Scientist: What chemical problem does this site pose for an antibody?

Colleague: The target is a CID domain-containing protein from Mesangiospermae. The site spans helices and a loop, mixing hydrophobic side chains with charged and polar groups. A binder has to cover the greasy parts without burying polar atoms that then lack partners.

Scientist: Here is the target sequence: MNKAKQVVETWDRQFHGSPREKRLAFLYLANDILQNSRRKGSEFVGEFWKVLPDALRDVIQNGDDFARNAALRLICIE

And here is the starting antibody Fv: VH: QVQLQESGPGLVKPSETLSLTCTVSGFSGSWPALHWVRQAPGKGLEWLGVILTPGSTLYNTPFTSRLTISVDTSKNQFSLKLSSVTAADTAVYYCARQKEHVIEHWGQGTLVTVSS VL: EIVLTQSPDFQSVTPKEKVTITCRASQSVSSWLHWYQQKPDQSPKLLIKHASTLLSGIPSRFSGSGSGTDFTLTINSLEAEDAATYYCQQNYNLPWTFGQGTKLEIK

Backbone model:
Amino acid sequence: MNKAKQVVETWDRQFHGSPREKRLAFLYLANDILQNSRRKGSEFVGEFWKVLPDALRDVIQNGDDFARNAALRLICIE
Amino acid sequence: QVQLQESGPGLVKPSETLSLTCTVSGFSGSWPALHWVRQAPGKGLEWLGVILTPGSTLYNTPFTSRLTISVDTSKNQFSLKLSSVTAADTAVYYCARQKEHVIEHWGQGTLVTVSS
Amino acid sequence: EIVLTQSPDFQSVTPKEKVTITCRASQSVSSWLHWYQQKPDQSPKLLIKHASTLLSGIPSRFSGSGSGTDFTLTINSLEAEDAATYYCQQNYNLPWTFGQGTKLEIK
Repeated sequence: MNKAKQVVETWDRQFHGSPREKRLAFLYLANDILQNSRRKGSEFVGEFWKVLPDALRDVIQNGDDFARNAALRLICIE
Repeated sequence: QVQLQESGPGLVKPSETLSLTCTVSGFSGSWPALHWVRQAPGKGLEWLGVILTPGSTLYNTPFTSRLTISVDTSKNQFSLKLSSVTAADTAVYYCARQKEHVIEHWGQGTLVTVSS
Repeated sequence: EIVLTQSPDFQSVTPKEKVTITCRASQSVSSWLHWYQQKPDQSPKLLIKHASTLLSGIPSRFSGSGSGTDFTLTINSLEAEDAATYYCQQNYNLPWTFGQGTKLEIK
């Protein structure tokens, strides 16, 4: 069973169910999960890349400049 | 280890579209934010914009109507298109990769001259 | 938009002297201020990130200080290879902006 898939699907549901002002915090959470999962393999990376493009687009399009710049600064490069 | 290389035509006619490609090698598998920065001859650096993921771009305000930044992930190629160019768009164009929070790796740059 | 104003625009310097370059932001950028070196016909090179953090491989004669609106890049004992143009850059807010540059020449 792919536990990463379940975590990411829950994350994605919670992101879309949250008010806009809380969506940046979900990006911080995704970043924390990705940083902590590097030693366990790439399953979280692959699953998050299914949902992160849409989530980033939402924050970029609908957030203020603070949220946009925070999202940009959060980009994690392994 | 990461290497960036700009390529494209060095000469573009006024009113046409400037089109450049940035090829990234040494890519580790996470999708990096890629920036475009330009420098007119004898002038300073000007941030043009960034692509964070396919479909998520941010452009500097003067360029929002003319600039398109895109990526072909199957080729590890990033593209810049700047429409309706004038002599003021003559510059060296750089692609640059963000590491964590800061632009750190730069391509060598390519000069584009806009001239009749 | 946050404007970064560097001083001086140009300076001719004798080797082994101490060089100080300033960058003033039009509004606070906290510590989100970075310094780049650009030698003639080369790409910019990141020297200092977050006002004061020296990147690996950069000589220890380079240092940075400041926060808020006033920042300083210091070259403690200038060497001939330091002839270049230096830029500050902020990423505190969008759009990301650069200072106009400070050109150092060796006398």

Colleague: Numbering is sequential along each chain and follows no antibody scheme. Every structure and outcome here is computed, and nothing comes from a binding measurement.

Scientist: What does heavy-chain S to A at position 56, in CDR-H2, do?

Colleague: It is predicted to improve binding and becomes the running best. The start has no reliable modelled pose, whereas heavy-chain A56 rests against target I60. A methyl group plausibly suits that hydrophobic neighbour better than a hydroxyl does.

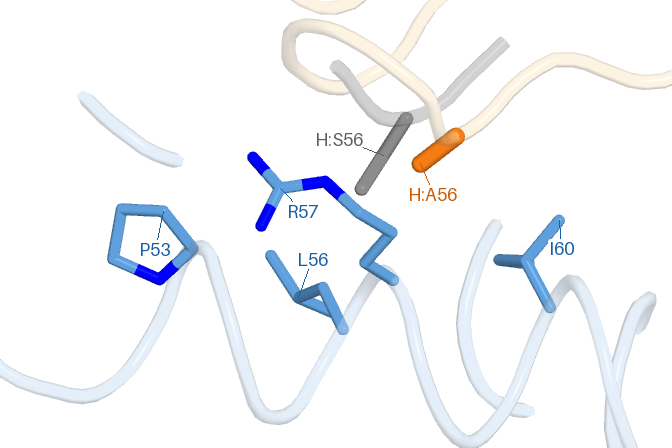
Heavy-chain S to A at position 56, with the old side chain gray, the new one orange, and target P53, L56, R57 and I60 blue. Here and below, any dashes link polar atoms that lie close in one sampled model; only those that persist from model to model count as bonds in the text.

Scientist: And heavy-chain Q to I at position 98, in CDR-H3?

Colleague: That swap is predicted to impair binding, so glutamine stays. Heavy-chain Q98 hydrogen-bonds to the backbone of target L72, while isoleucine has no polar tip and only grazes that residue. Contacts with target C76 and E78 also go, and new light-chain contacts with target L72 and R73 apparently do not compensate.

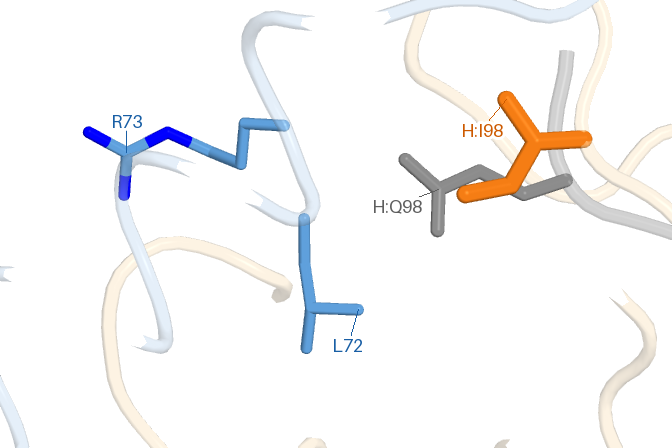
Heavy-chain Q to I at position 98, with target L72 and R73.

Scientist: What about two heavy-chain swaps in CDR-H2, A to D at position 56 and L to V at position 58?

Colleague: Together they are predicted to impair binding severely, and both are dropped. Beforehand, both residues touch target I60, and heavy-chain L58 also meets target R68. Afterwards, the antibody cannot be placed reliably. A charge beside I60 could be costly, as could valine's shorter reach, but the two effects cannot be separated.

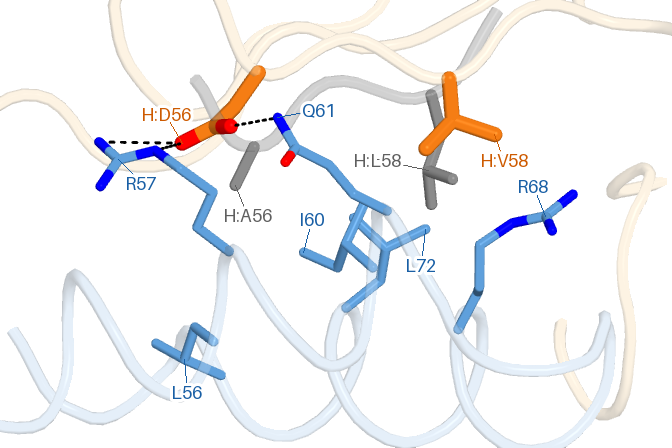
Heavy-chain A to D at position 56 and L to V at position 58, with target residues including I60 and R68.

Scientist: How does heavy-chain T to Y at position 53 fare?

Colleague: Tyrosine is predicted to impair binding and is not kept. This CDR-H2 threonine sits against target P53, and the ring retains that contact while reaching target W49. Heavy-chain L52 also gains target L56, while heavy-chain E100 loses target C76. These contacts do not clearly explain the setback.

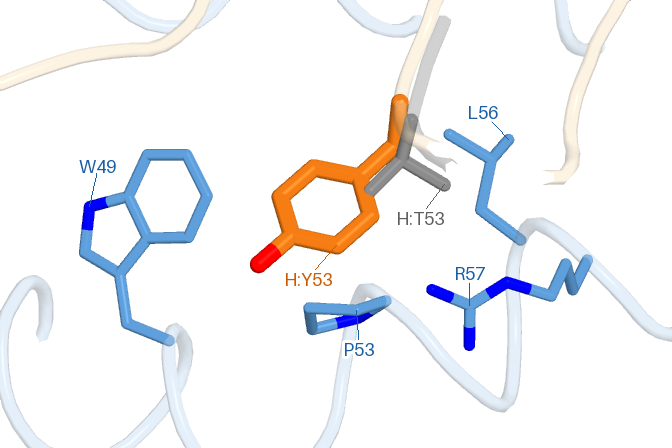
Heavy-chain T to Y at position 53, with target W49, P53, L56 and R57.

Scientist: In the same loop, what about heavy-chain G to K at position 55?

Colleague: This variant is predicted to impair binding, leaving the running best unchanged. The glycine backbone hydrogen-bonds to target Q61, but with lysine no dependable pose emerges. The loop may need glycine's flexibility, and a positive charge near target R57 may add to the cost.

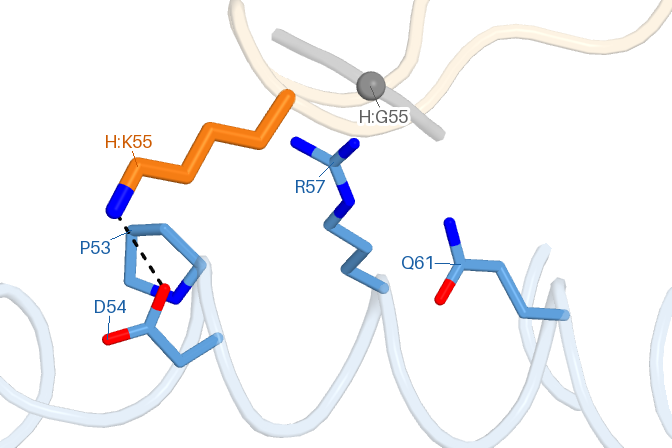
Heavy-chain G to K at position 55, with target P53, D54, R57 and Q61.

Scientist: And the opposite charge, heavy-chain G to E at position 55?

Colleague: It too is predicted to impair binding, so glycine remains. Glutamate lies against target R57 and forms a salt bridge with it. However, the bond to target Q61 disappears, along with the one from the heavy-chain P54 backbone to R57. Since both charges do worse, backbone geometry seems the likelier issue.

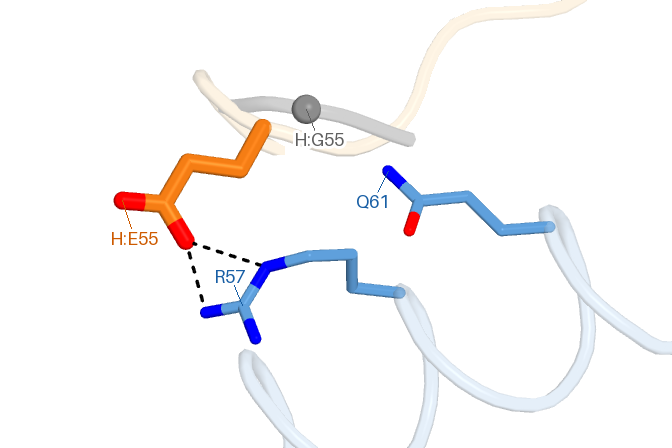
Heavy-chain G to E at position 55, with target R57 and Q61.

Scientist: What happens with heavy-chain L to I at position 58?

Colleague: Isoleucine is predicted to improve binding and joins the running best. Both isomers contact target I60 and R68, and heavy-chain S30 loses its packing against target E78, so the contacts do not explain the gain. Branching nearer the backbone may simply fit better.

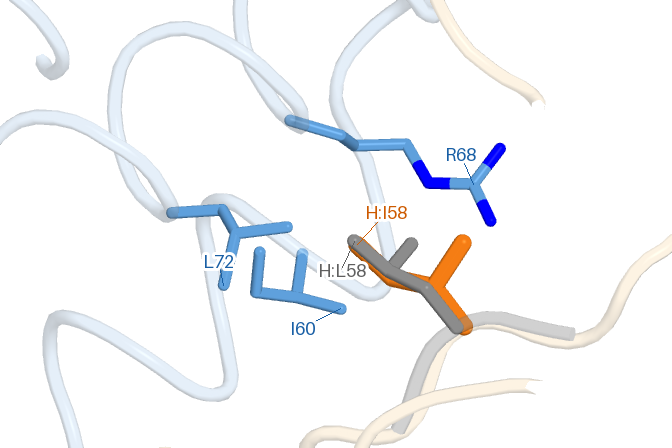
Heavy-chain L to I at position 58, with target I60, R68 and L72.

Scientist: How about heavy-chain G to K at position 29, in CDR-H1?

Colleague: Predicted binding is essentially unchanged, and the swap is not carried forward. Glycine only brushes target E78, and lysine only brushes target W49, suggesting a peripheral position.

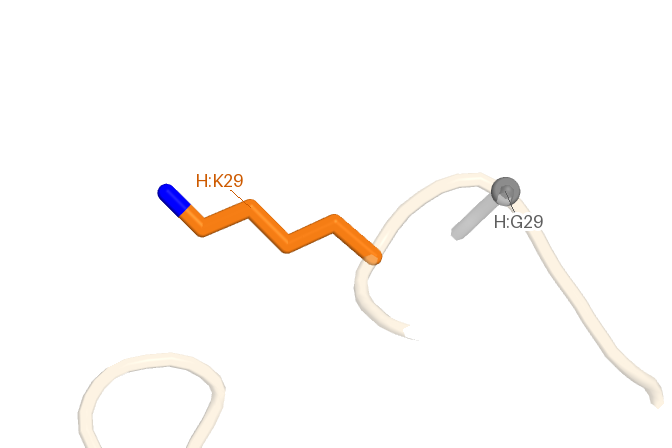
Heavy-chain G to K at position 29, with the old binder laid onto the new pose and no target residue near enough to draw.

Scientist: Back in CDR-H2, what does heavy-chain P to Q at position 54 do?

Colleague: It is predicted to impair binding, so proline stays. Glutamine keeps the backbone hydrogen bond to target R57 and adds packing there, and light-chain Y92 gains a bond to target R73. But heavy-chain T53 loses target P53, heavy-chain G55 loses target Q61, and heavy-chain L52 trades target L72 for I75. Proline's rigid ring probably holds its neighbours in place.

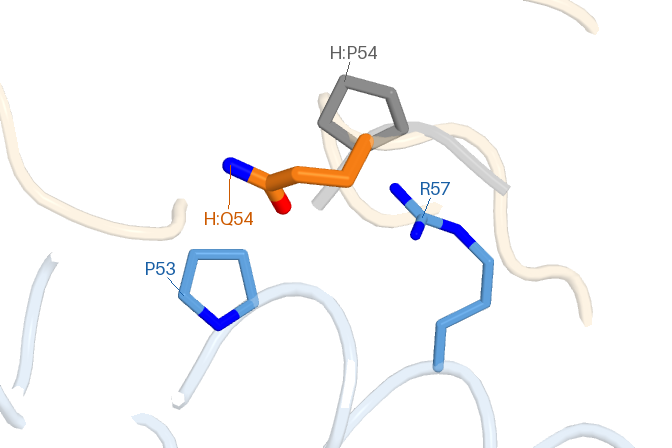
Heavy-chain P to Q at position 54, with target P53 and R57.

Scientist: And light-chain L to V at position 94, in CDR-L3?

Colleague: Valine is predicted to impair binding and is set aside. Leucine lies against target R68 and N69, whereas valine meets D65 and N69. Although light-chain Y92 gains a backbone bond to target R73, the shorter side chain misses R68, which may account for the loss.

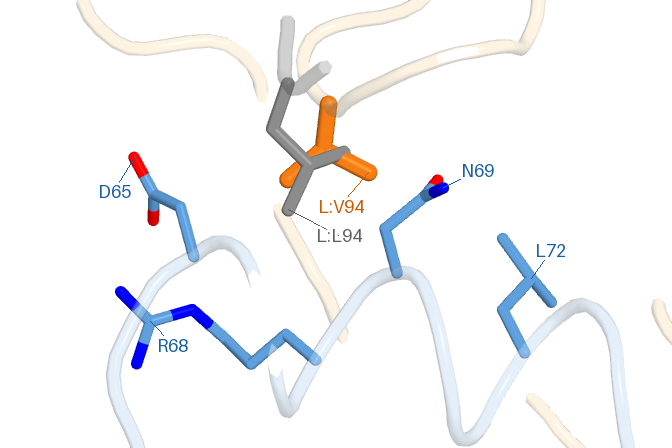
Light-chain L to V at position 94, with target D65, R68, N69 and L72.

Scientist: Nearby, what about light-chain Y to N at position 92?

Colleague: This swap is predicted to improve binding and is carried forward. Either residue bonds to target N69 through its backbone, which needs no aromatic ring. Heavy-chain L52 gains contact with target I60, so the benefit might come indirectly from how the antibody sits.

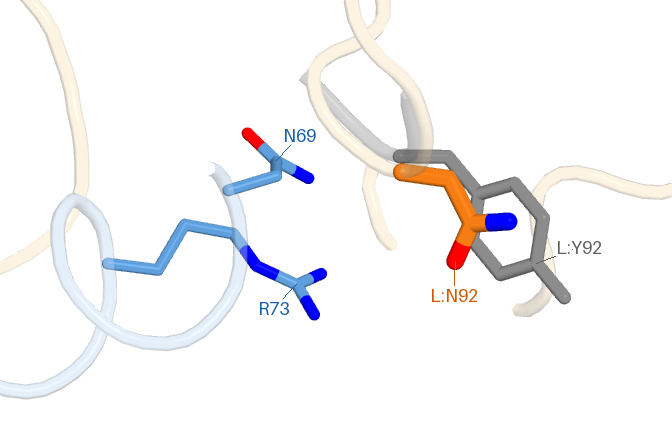
Light-chain Y to N at position 92, with target N69 and R73.

Scientist: What follows from heavy-chain L to N at position 52, in CDR-H2?

Colleague: The variant is predicted to impair binding greatly, and leucine is retained. Leucine nestles against target I60 and L72, while asparagine scarcely reaches target L56 and I60. Heavy-chain P54 picks up target P53, but heavy-chain G55 loses its bond to target Q61. A polar amide seems poorly suited to this hydrophobic patch.

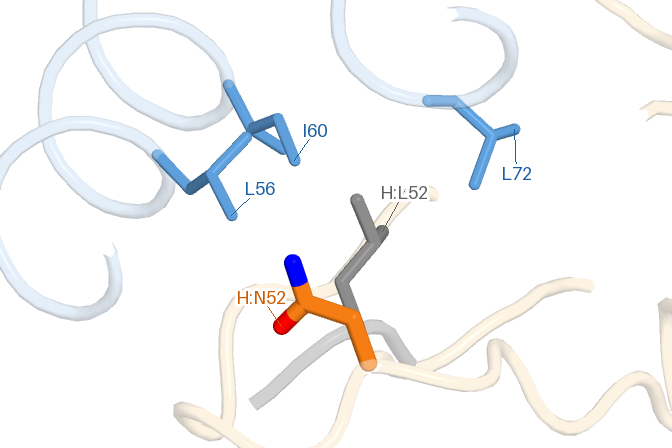
Heavy-chain L to N at position 52, with target L56, I60 and L72.

Scientist: And heavy-chain W to I at position 31, in CDR-H1?

Colleague: Binding is predicted to stay about the same, so the running best keeps tryptophan. Its ring covers target W49, P53 and I77, while isoleucine covers target W49, L52, P53 and L56. This patch apparently accepts more than one hydrophobic shape.

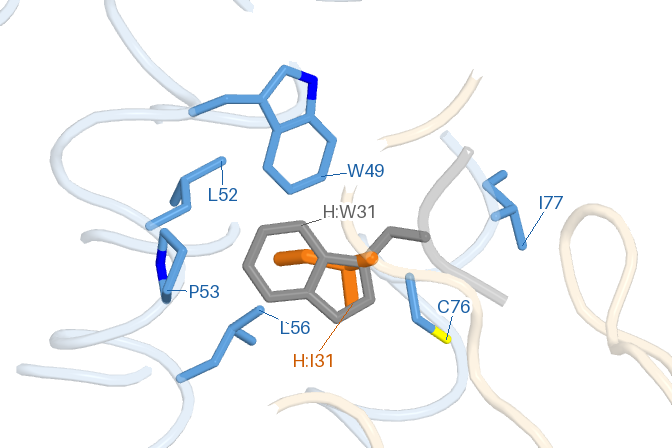
Heavy-chain W to I at position 31, with target W49, L52, P53, L56, C76 and I77.

Scientist: What about heavy-chain G to W at position 55 with heavy-chain Q to I at position 98?

Colleague: The pair is predicted to impair binding sharply, and neither is kept. The original residues hydrogen-bond to target Q61 and L72 respectively, and the variant has no trustworthy pose. Bulk may distort CDR-H2 while isoleucine removes a polar contact. The isoleucine swap is unfavourable alone in an earlier variant, but tryptophan's share is unknown.

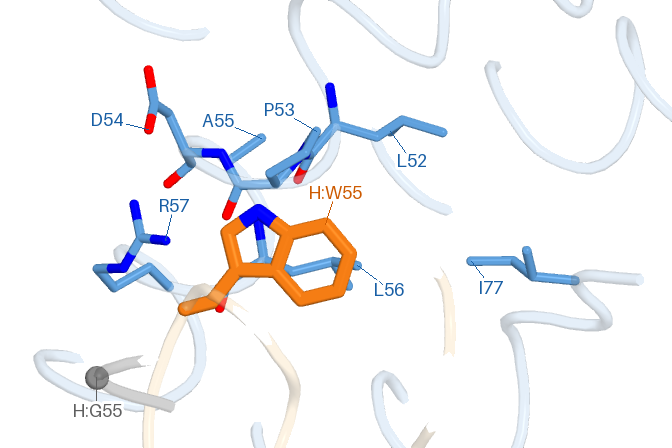
Heavy-chain G to W at position 55, with the variant laid onto the earlier design's pose beside target residues including P53, L56 and R57.

Scientist: How does heavy-chain A to W at position 33 do alongside heavy-chain Q to L at position 98?

Colleague: That combination is predicted to impair binding, so the running best stands. In CDR-H1, alanine only skims target L72, while tryptophan reaches target L56 and I75. Heavy-chain H101 gains target R73 and L74, and heavy-chain E100 loses target C76. Leucine gives up the hydrogen bond to the target L72 backbone and hardly meets that residue. This loss may outweigh the added packing, though neither swap is isolated.

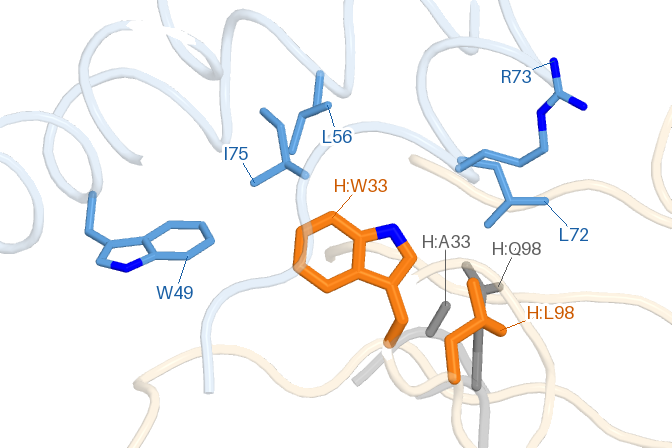
Heavy-chain A to W at position 33 and Q to L at position 98, with target W49, L56, L72, R73 and I75.

Scientist: And heavy-chain Q to K at position 98 with heavy-chain H to Q at position 101, both in CDR-H3?

Colleague: They are predicted to improve binding, and both enter the running best. Where heavy-chain Q98 bonds to the backbone of target L72, lysine bonds to the backbones of target L72, L74 and I77 and lies along L72 and R73. Heavy-chain position 101 exchanges a bond to the target R73 backbone for packing against target I75. Heavy-chain A56 and E100 lose contact with target R57 and C76 respectively. Lysine's ammonium group plausibly suits the carbonyls exposed where the helix ends, but the credit belongs to the pair.

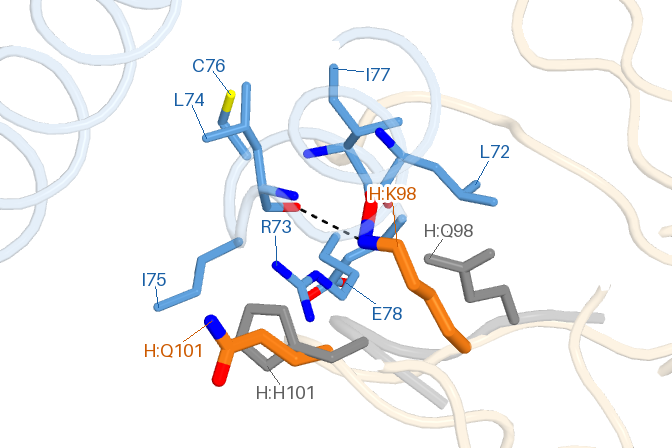
Heavy-chain Q to K at position 98 and H to Q at position 101, with target L72 through E78.

Scientist: Which design is best overall?

Colleague: The one carrying heavy-chain A56, I58, K98 and Q101 with light-chain N92. It is predicted to improve binding greatly over the start, and its interface is modelled with confidence.

Its sequence is: VH: QVQLQESGPGLVKPSETLSLTCTVSGFSGSWPALHWVRQAPGKGLEWLGVILTPGATIYNTPFTSRLTISVDTSKNQFSLKLSSVTAADTAVYYCARKKEQVIEHWGQGTLVTVSS VL: EIVLTQSPDFQSVTPKEKVTITCRASQSVSSWLHWYQQKPDQSPKLLIKHASTLLSGIPSRFSGSGSGTDFTLTINSLEAEDAATYYCQQNNNLPWTFGQGTKLEIK

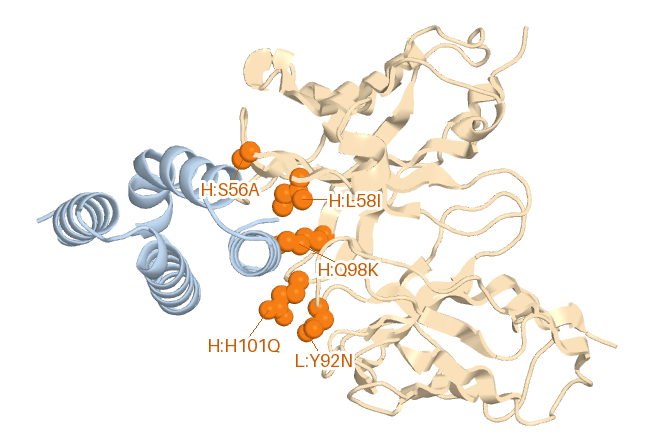
The whole final complex, with the target pale blue, the binder pale orange, and side chains that differ from the start as orange spheres.

Scientist: So what does this target want from a binder?

Colleague: The predictions favor hydrophobic cover around target I60 and L72, with heavy-chain L52, a small A56 and a branched I58. Target W49 and P53 take a sizeable nonpolar residue at heavy-chain position 31, either tryptophan or isoleucine. Heavy-chain P54 and G55 are favored for backbone bonds to target R57 and Q61.

For the target backbone from L72 to I77, they favor a hydrogen-bond donor at heavy-chain position 98, best as lysine paired with heavy-chain Q101. Around target N69, they favor light-chain N92 and the reach of light-chain L94, supported by hydrogen bonds from light-chain N91 and W96.

They argue against polar side chains facing target I60, a nonpolar residue at heavy-chain position 98, and the larger replacements tried at heavy-chain positions 53 to 55. An added contact or salt bridge is not expected to help when it costs that loop its backbone hydrogen bonds.